Engineer: The target is the probable dihydroneopterin aldolase of Chlamydia muridarum: MYRLDVTNFRVWVSIGVSEQERYHKQPILVSVSLVFREEPKVCSTDEISDGICYAALVSLIEQTAANHPCALLERLAKVLLEKLEESLAQFVCKIDLRVSKERPPIPNLLSPVSFSISKEVP

The starting antibody Fv, numbered sequentially along each chain, is: VH: EVQLVQSGAEVKKPGASVKVSCKASGYDFARFHVHWVRQAPGQGLEWIGGILLVRGKLFYRRKFQGRVTMTADTSTSTVYMELSSLRSEDTAVYYCARNAVLILALIYWGQGTLVTVSS VL: DVQVTQSPSSLSASVGDRVTITCRSSESILESDTYIDISWYLHKPGKAPQLLIYEINTRASGVPDRFSGSGSGTDFTLTISSLQPEDFATYYCQQHSRYRYTFGQGTKVEIK

Predicted structure:
Amino acid sequence: MYRLDVTNFRVWVSIGVSEQERYHKQPILVSVSLVFREEPKVCSTDEISDGICYAALVSLIEQTAANHPCALLERLAKVLLEKLEESLAQFVCKIDLRVSKERPPIPNLLSPVSFSISKEVP
Amino acid sequence: EVQLVQSGAEVKKPGASVKVSCKASGYDFARFHVHWVRQAPGQGLEWIGGILLVRGKLFYRRKFQGRVTMTADTSTSTVYMELSSLRSEDTAVYYCARNAVLILALIYWGQGTLVTVSS
Amino acid sequence: DVQVTQSPSSLSASVGDRVTITCRSSESILESDTYIDISWYLHKPGKAPQLLIYEINTRASGVPDRFSGSGSGTDFTLTISSLQPEDFATYYCQQHSRYRYTFGQGTKVEIK
């Protein structure tokens, strides 16, 4: 099994149910796990063009999140998942995605709120 | 490096079919999907459809459904678009194009193939 | 099918002018059930189309910084900050969703 993990990449997004919460961008942590259909060619060639550049992947996540303001964490997760699946369907057979709101506006809630999706890509 | 080379110009009569080829090089052919776009004289760009090679999926614009068939030959790294029941309005330059890793826009384009439908 | 409409259909401009082209999508990127992307292409007669902007505002490799994209919802804009002689061409916006693509009708930028 060949897997690429990006853990807790911070993106700044306009998100929240109320207009006040959406007014200022807030940090969202994005974690992605990509399971490859077969050994990536870069494993044998050591050529940057034969693999998925980590910087390009996080840039895609950041731009997608920034260009698609959402009210709900679940909606943001779905948007990111669909972009990743469509962009990488030729290479990956499974995508695991988690999005976390670091500071939910809920009194006395001390930990982040997270939403996770795991999807097989046939 | 990445190259898409299309077959030559074709002249067809109404009611005939045309099959345009697009030969790929400089990348892992089976890992990318290919799209077809045309431009009739005096008209804009029009997406016809695409083929997703790994998953064997075909996506056709609704107006071409039933007249277009897209196929691939992995042994020759070539995709084909066949358009049947040709009409004079099908006269156009036909392009193949593909995306890149993490970029869904059409970055790489073939040189175009002129198809002329005349009586 | 998503519809994409450009404005204007044509314009005349001089070298050095600021040019703005708009694109309206029939589906909002804010309200759609699926991911929607907007891209911009340049097309000259006898040549293949060239990608300028993808993901609403990201310049493709090798595209000069005088080209910029912006927009949200249903309304999107391509801006050329200072028109150059090589920029006289037809420009297309293109919507993409779930492997399906739709081009606008094009905007021809002509020398005044």

Analyst: All structures and outcomes here are predictions, with no affinity measurements behind them.

Engineer: With H: and L: marking the binder's heavy and light chains, and target residues unprefixed, what do H:arginine 55 to lysine, H:leucine 102 to phenylalanine and L:leucine 30 to isoleucine do?

Analyst: Together they are predicted to be advantageous, and become the running best. In CDR-H3, H:Phe102 keeps leucine's contacts with Ala56, Leu57 and Leu88 and adds Ile52 and Leu60, plausibly filling this hydrophobic patch better. H:Lys55 rests against Pro122 without arginine's like-charge approach to Arg37, while L:Ile30 only grazes Pro69. No single mutation can take the credit.

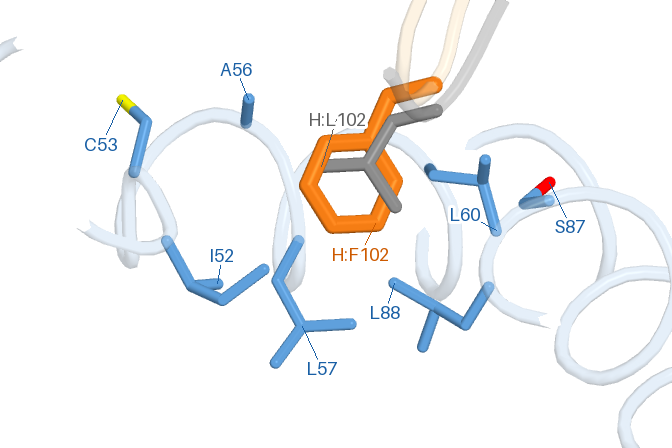
H:leucine 102 to phenylalanine, old side chain gray and new orange, with target Ile52, Leu60 and Leu88 in blue. Here and below, any dashes link polar atoms that lie close in one sampled model; a bond that most other predictions lack is treated as absent in the text.

Engineer: What about H:phenylalanine 102 to leucine with L:threonine 34 to serine?

Analyst: This candidate is predicted to be damaging. Serine preserves the CDR-L1 hydrogen bond to Glu82, whereas leucine loses Ile52, a possible but unisolated cause.

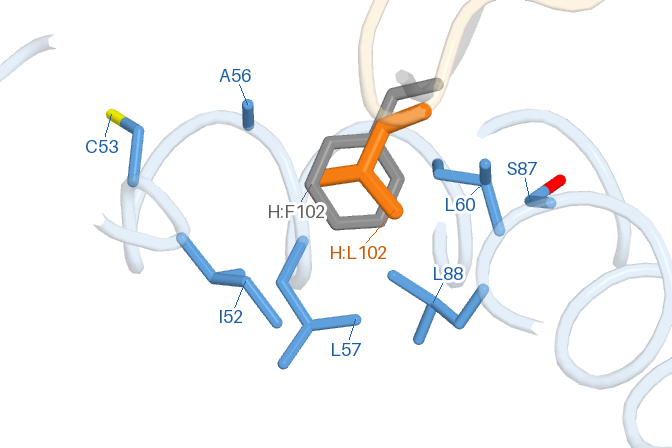
H:phenylalanine 102 to leucine, with Ile52, Leu57 and Leu88.

Engineer: And H:lysine 55 to arginine, L:tyrosine 35 to phenylalanine and L:histidine 96 to tyrosine?

Analyst: They are predicted to be tolerated, without gain, so the running best stands. L:Phe35 lacks the hydroxyl for bonding to Glu86 but picks up Thr64 and His68. L:Tyr96 retains histidine's bond to Glu86, and H:Arg55 again approaches Arg37.

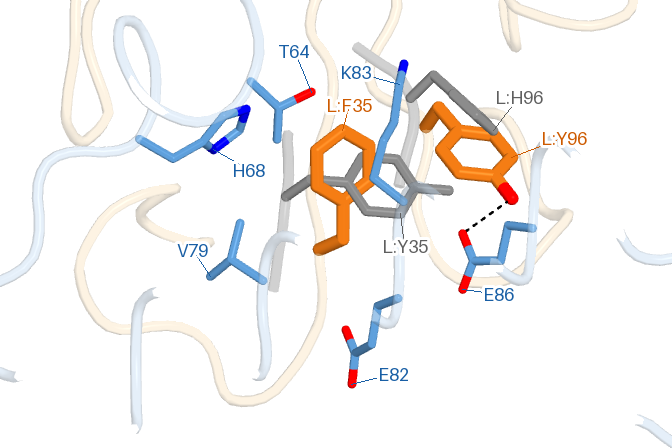
L:tyrosine 35 to phenylalanine and L:histidine 96 to tyrosine, with His68 and Glu86.

Engineer: How do H:arginine 31 to phenylalanine and H:valine 101 to leucine fare?

Analyst: The pair is predicted to be damaging. Both lie against Phe91, and H:Leu101 adds Ile52, but light-chain links to His68 and Glu82 disappear, perhaps outweighing the local gains.

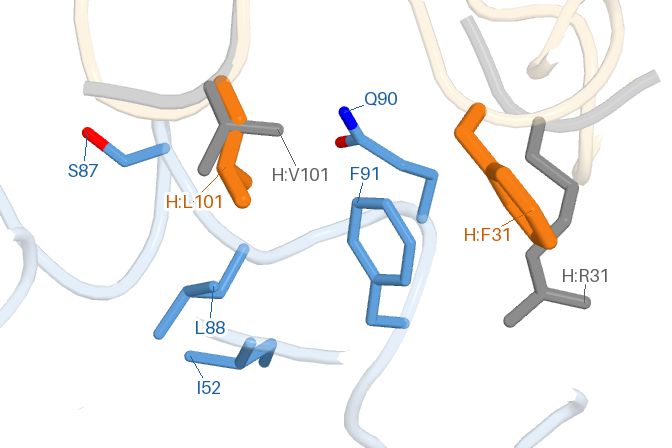
H:arginine 31 to phenylalanine and H:valine 101 to leucine near Ile52 and Phe91, with the old binder overlaid on the new pose.

Engineer: What about H:valine 101 to phenylalanine alone?

Analyst: It is predicted to be severely damaging. The ring reaches beyond Phe91 to Gly51 and Ile52, while L:Tyr35 loses its Glu82 packing and Glu86 bond. Bulk here may push the binder out of register.

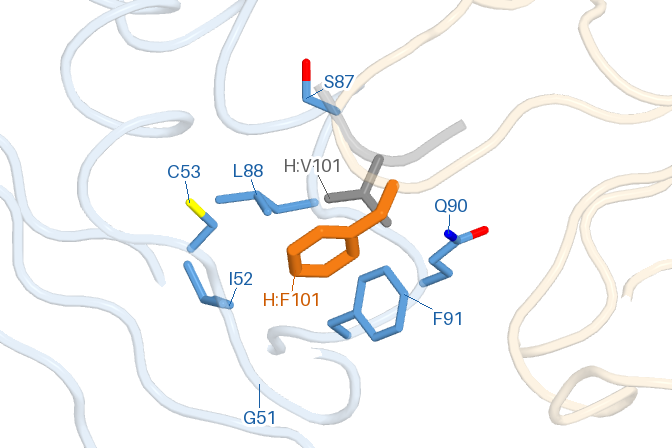
H:valine 101 to phenylalanine, with Gly51, Ile52 and Phe91.

Engineer: And H:phenylalanine 32 to asparagine, L:aspartate 37 to glutamine and L:glutamate 55 to leucine?

Analyst: These are predicted to be severely damaging, leaving no reliable pose. Both acids form salt bridges with Lys83 in the running best, so removing their charges is a likely contributor.

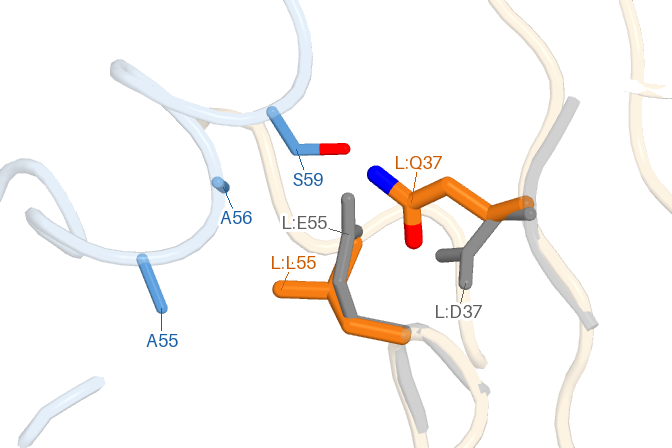
L:glutamate 55 to leucine and L:aspartate 37 to glutamine, with Ala56 and Ser59, the old binder overlaid on the new pose.

Engineer: What follows from H:isoleucine 107 to valine and L:threonine 58 to valine?

Analyst: They are predicted to be slightly advantageous, and both are carried forward. In CDR-L2, L:Val58 trades a hydrogen bond to Gln63 for packing, while H:Val107 has no stable target contact. That hardly explains the gain.

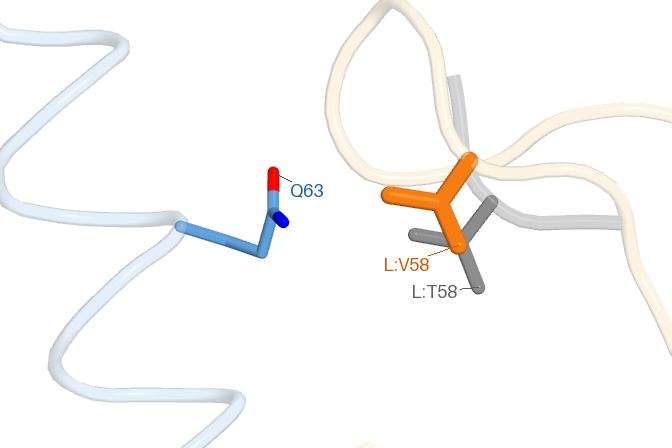
L:threonine 58 to valine, with Gln63.

Engineer: And L:threonine 34 to glycine?

Analyst: It is predicted to be tolerated, but is not kept. The Glu82 bond gives way to a backbone bond with Arg75, and L:Asp33 gains a salt bridge there, possibly compensating.

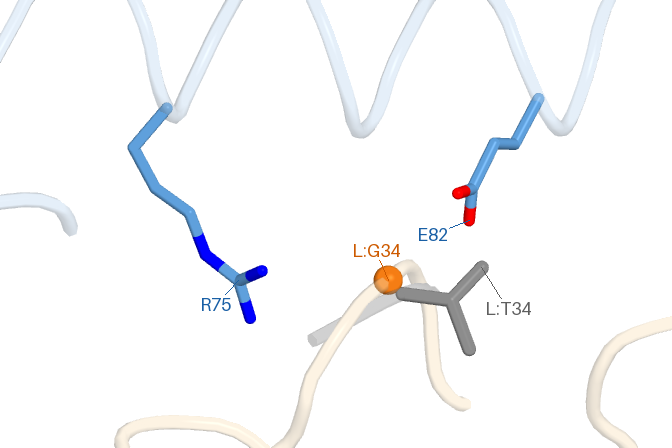
L:threonine 34 to glycine, with Arg75 and Glu82.

Engineer: What does L:glutamate 55 to lysine do?

Analyst: The reversal is predicted to be severely damaging, and no trustworthy pose emerges. A positive charge replaces the partner of Lys83, presumably turning attraction into repulsion.

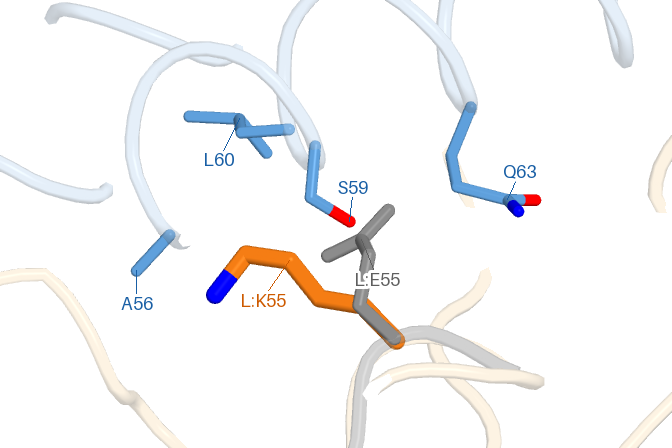
L:glutamate 55 to lysine, with Leu60 and Gln63, the old binder overlaid on the new pose.

Engineer: How about H:histidine 33 to serine, in CDR-H1?

Analyst: That is predicted to be tolerated, leaving the running best unchanged. Histidine's packing against Glu86 goes, but nearby residues gain contacts with Gln90, which may offset it.

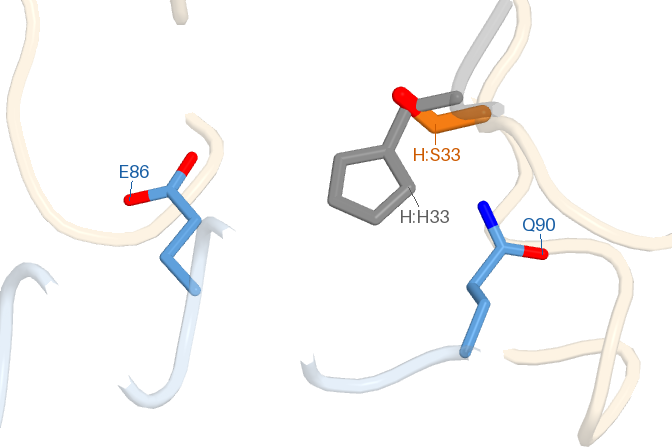
H:histidine 33 to serine, with Glu86 and Gln90.

Engineer: And H:phenylalanine 102 to leucine, L:valine 58 to threonine and L:tyrosine 99 to arginine?

Analyst: The combination is predicted to be damaging. H:Leu102 loses Ile52, Leu57 and Leu60, and L:Thr58 merely brushes Gln63, although L:Arg99 keeps tyrosine's Glu86 contacts. Thinner packing may be responsible.

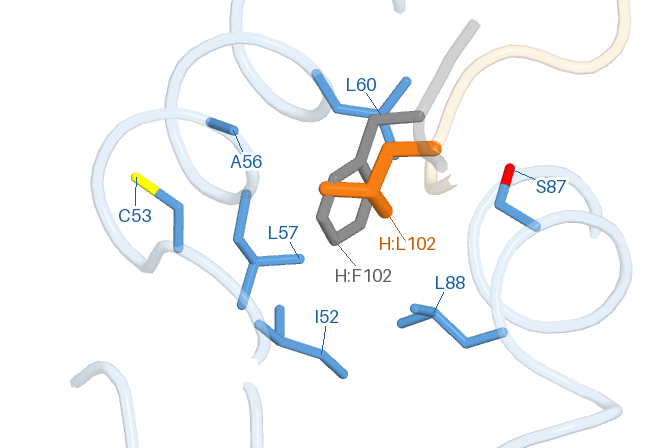
H:phenylalanine 102 to leucine, with Ala56, Leu60 and Leu88.

Engineer: What of L:isoleucine 29 to tyrosine, L:tyrosine 35 to threonine and L:isoleucine 36 to serine?

Analyst: This CDR-L1 candidate is predicted to be severely damaging. L:Thr35 bonds to His68 but seems too short to reach Glu82, Lys83 and Glu86 as tyrosine does. The other two positions lose their hold on His68.

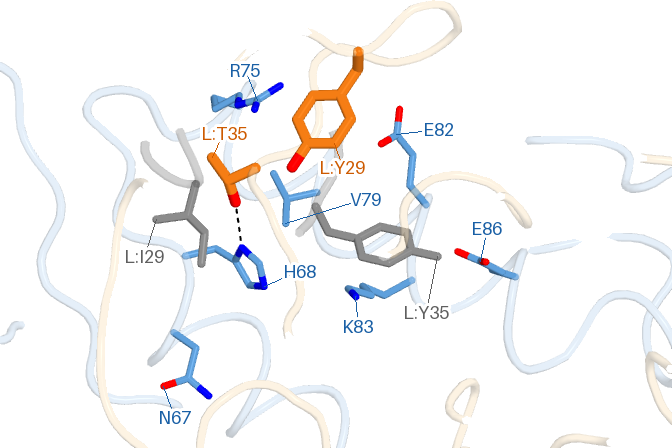
L:tyrosine 35 to threonine and L:isoleucine 29 to tyrosine, with His68, Glu82 and Glu86.

Engineer: And H:phenylalanine 29 to valine with H:phenylalanine 102 to leucine?

Analyst: They are predicted to be tolerated, though not adopted. Neither residue at H:29 steadily touches the target. H:Leu102 again loses Ile52, so that loss is not always costly. A new salt bridge from H:Lys55 to Glu85 may compensate.

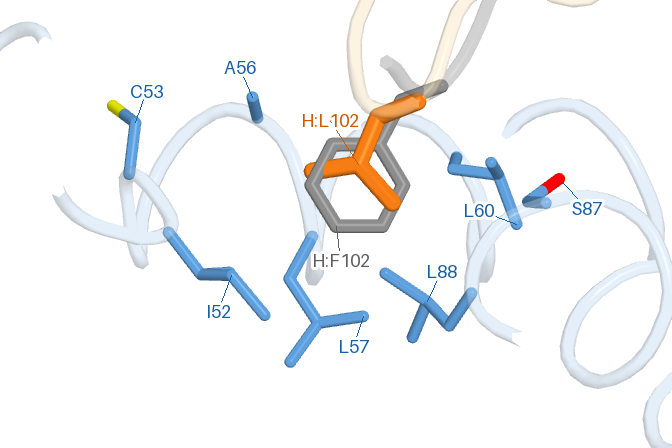
H:phenylalanine 102 to leucine, with Ile52, Ala56 and Leu57.

Engineer: How does L:glutamate 55 to methionine fare?

Analyst: It is predicted to be damaging. Methionine keeps the backbone bond to Asn67 and settles against Leu60 and Gln63, but this apparently cannot replace the Lys83 salt bridge.

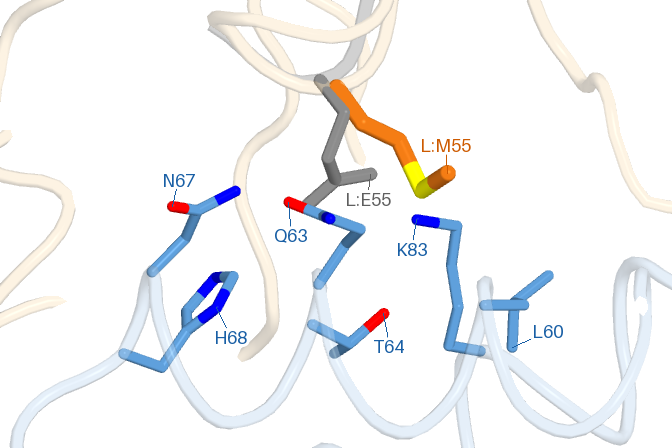
L:glutamate 55 to methionine, with Leu60, Gln63 and Lys83.

Engineer: And H:phenylalanine 32 to tyrosine, L:tyrosine 35 to phenylalanine and L:asparagine 57 to serine?

Analyst: This set is predicted to be damaging. H:Tyr32 skims Gln90 and Phe91, L:Ser57 bonds to Gln63, and L:Phe35 loses the Glu86 bond. Since L:Phe35 also appears in a tolerated candidate, the missing hydroxyl is probably not the whole explanation.

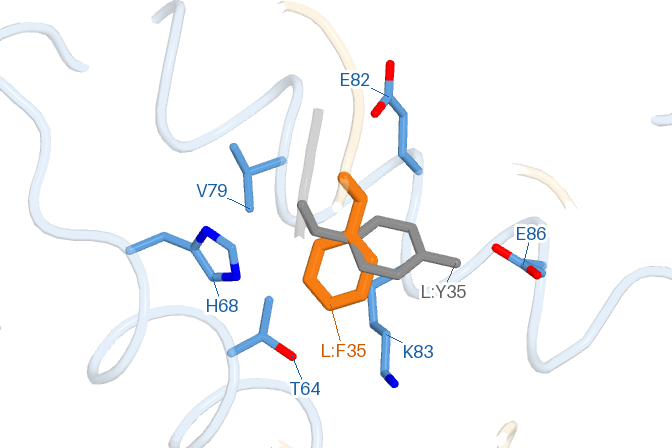
L:tyrosine 35 to phenylalanine, with His68, Lys83 and Glu86.

Engineer: What about H:phenylalanine 102 to arginine?

Analyst: Arginine is predicted to be severely damaging. It retains only Leu60 and Leu88, and burying a charge among hydrophobic side chains is probably costly.

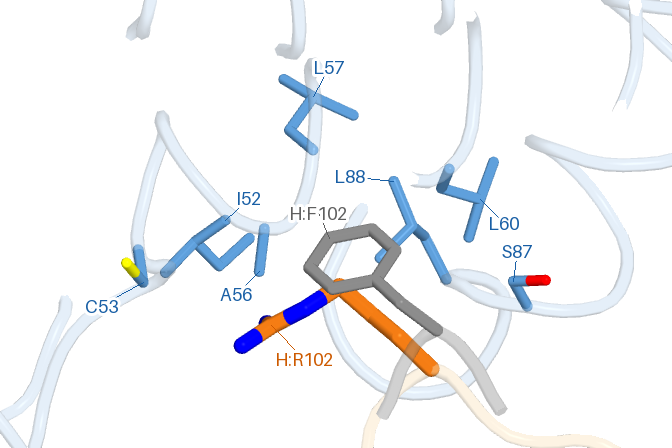
H:phenylalanine 102 to arginine, with Ile52, Leu60 and Leu88.

Engineer: And H:leucine 106 to phenylalanine?

Analyst: This mutation is predicted to be advantageous and joins the running best. Neither side chain steadily contacts the target, but L:Ile29 gains Asn67, while L:Glu55 and L:Asn57 gain bonds to Gln63. The effect may be indirect, through loop positioning.

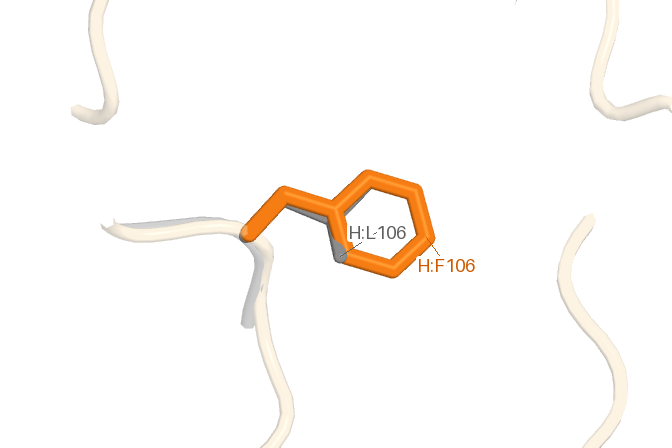
H:leucine 106 to phenylalanine, with no target residue close enough to draw.

Engineer: What do H:alanine 30 to threonine, L:isoleucine 30 to leucine and L:valine 58 to threonine do?

Analyst: They are predicted to be tolerated, and are not kept. H:Thr30 grazes Gln90, L:Leu30 meets Pro69 and L:Thr58 bonds to Gln63, perhaps balancing losses such as the H:Arg31 salt bridge to Glu38.

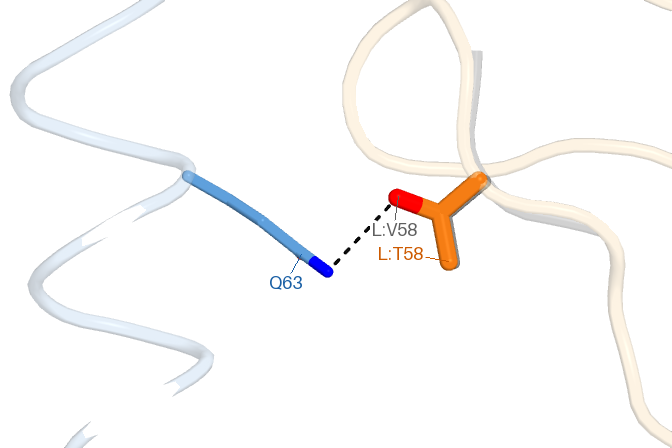
L:valine 58 to threonine, with Gln63.

Engineer: Which design is best overall?

Analyst: The one carrying H:Lys55, H:Phe102, H:Phe106, H:Val107, L:Ile30 and L:Val58, together predicted to be strongly advantageous over the start: VH: EVQLVQSGAEVKKPGASVKVSCKASGYDFARFHVHWVRQAPGQGLEWIGGILLVKGKLFYRRKFQGRVTMTADTSTSTVYMELSSLRSEDTAVYYCARNAVFILAFVYWGQGTLVTVSS VL: DVQVTQSPSSLSASVGDRVTITCRSSESIIESDTYIDISWYLHKPGKAPQLLIYEINVRASGVPDRFSGSGSGTDFTLTISSLQPEDFATYYCQQHSRYRYTFGQGTKVEIK

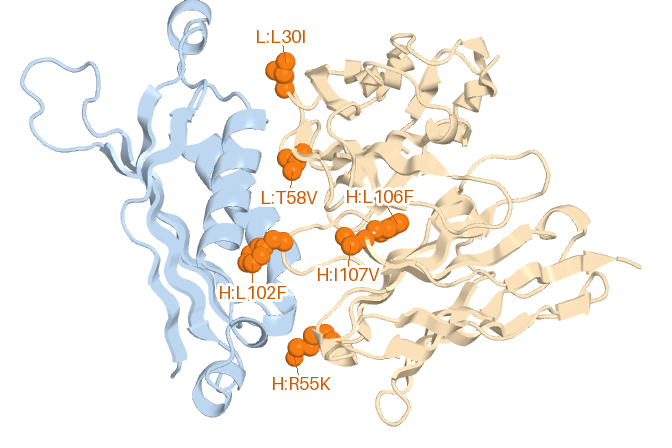
The final complex, target pale blue and binder pale orange, with side chains that differ from the start as orange spheres.

Engineer: What does this target want from a binder?

Analyst: The predictions favor a hydrophobic CDR-H3 anchor beside a polar light-chain network. Phenylalanine at H:102 covers Ile52, Ala56, Leu57, Leu60 and Leu88, with leucine a less dependable substitute, while compact H:Val101 suits Phe91. Lys83 favors an acid at L:55, accompanied by L:Asp37. An aromatic ring at L:35 fits between His68 and Lys83, and CDR-L3 supplies hydrogen bonds to Glu86. Behind the interface, phenylalanine is favored at H:106.

H:33 and L:34 can accept smaller residues. The predictions argue against arginine at H:102, extra bulk at H:101, neutralizing or reversing L:Glu55, and stripping CDR-L1 of its contacts around His68 and Glu82.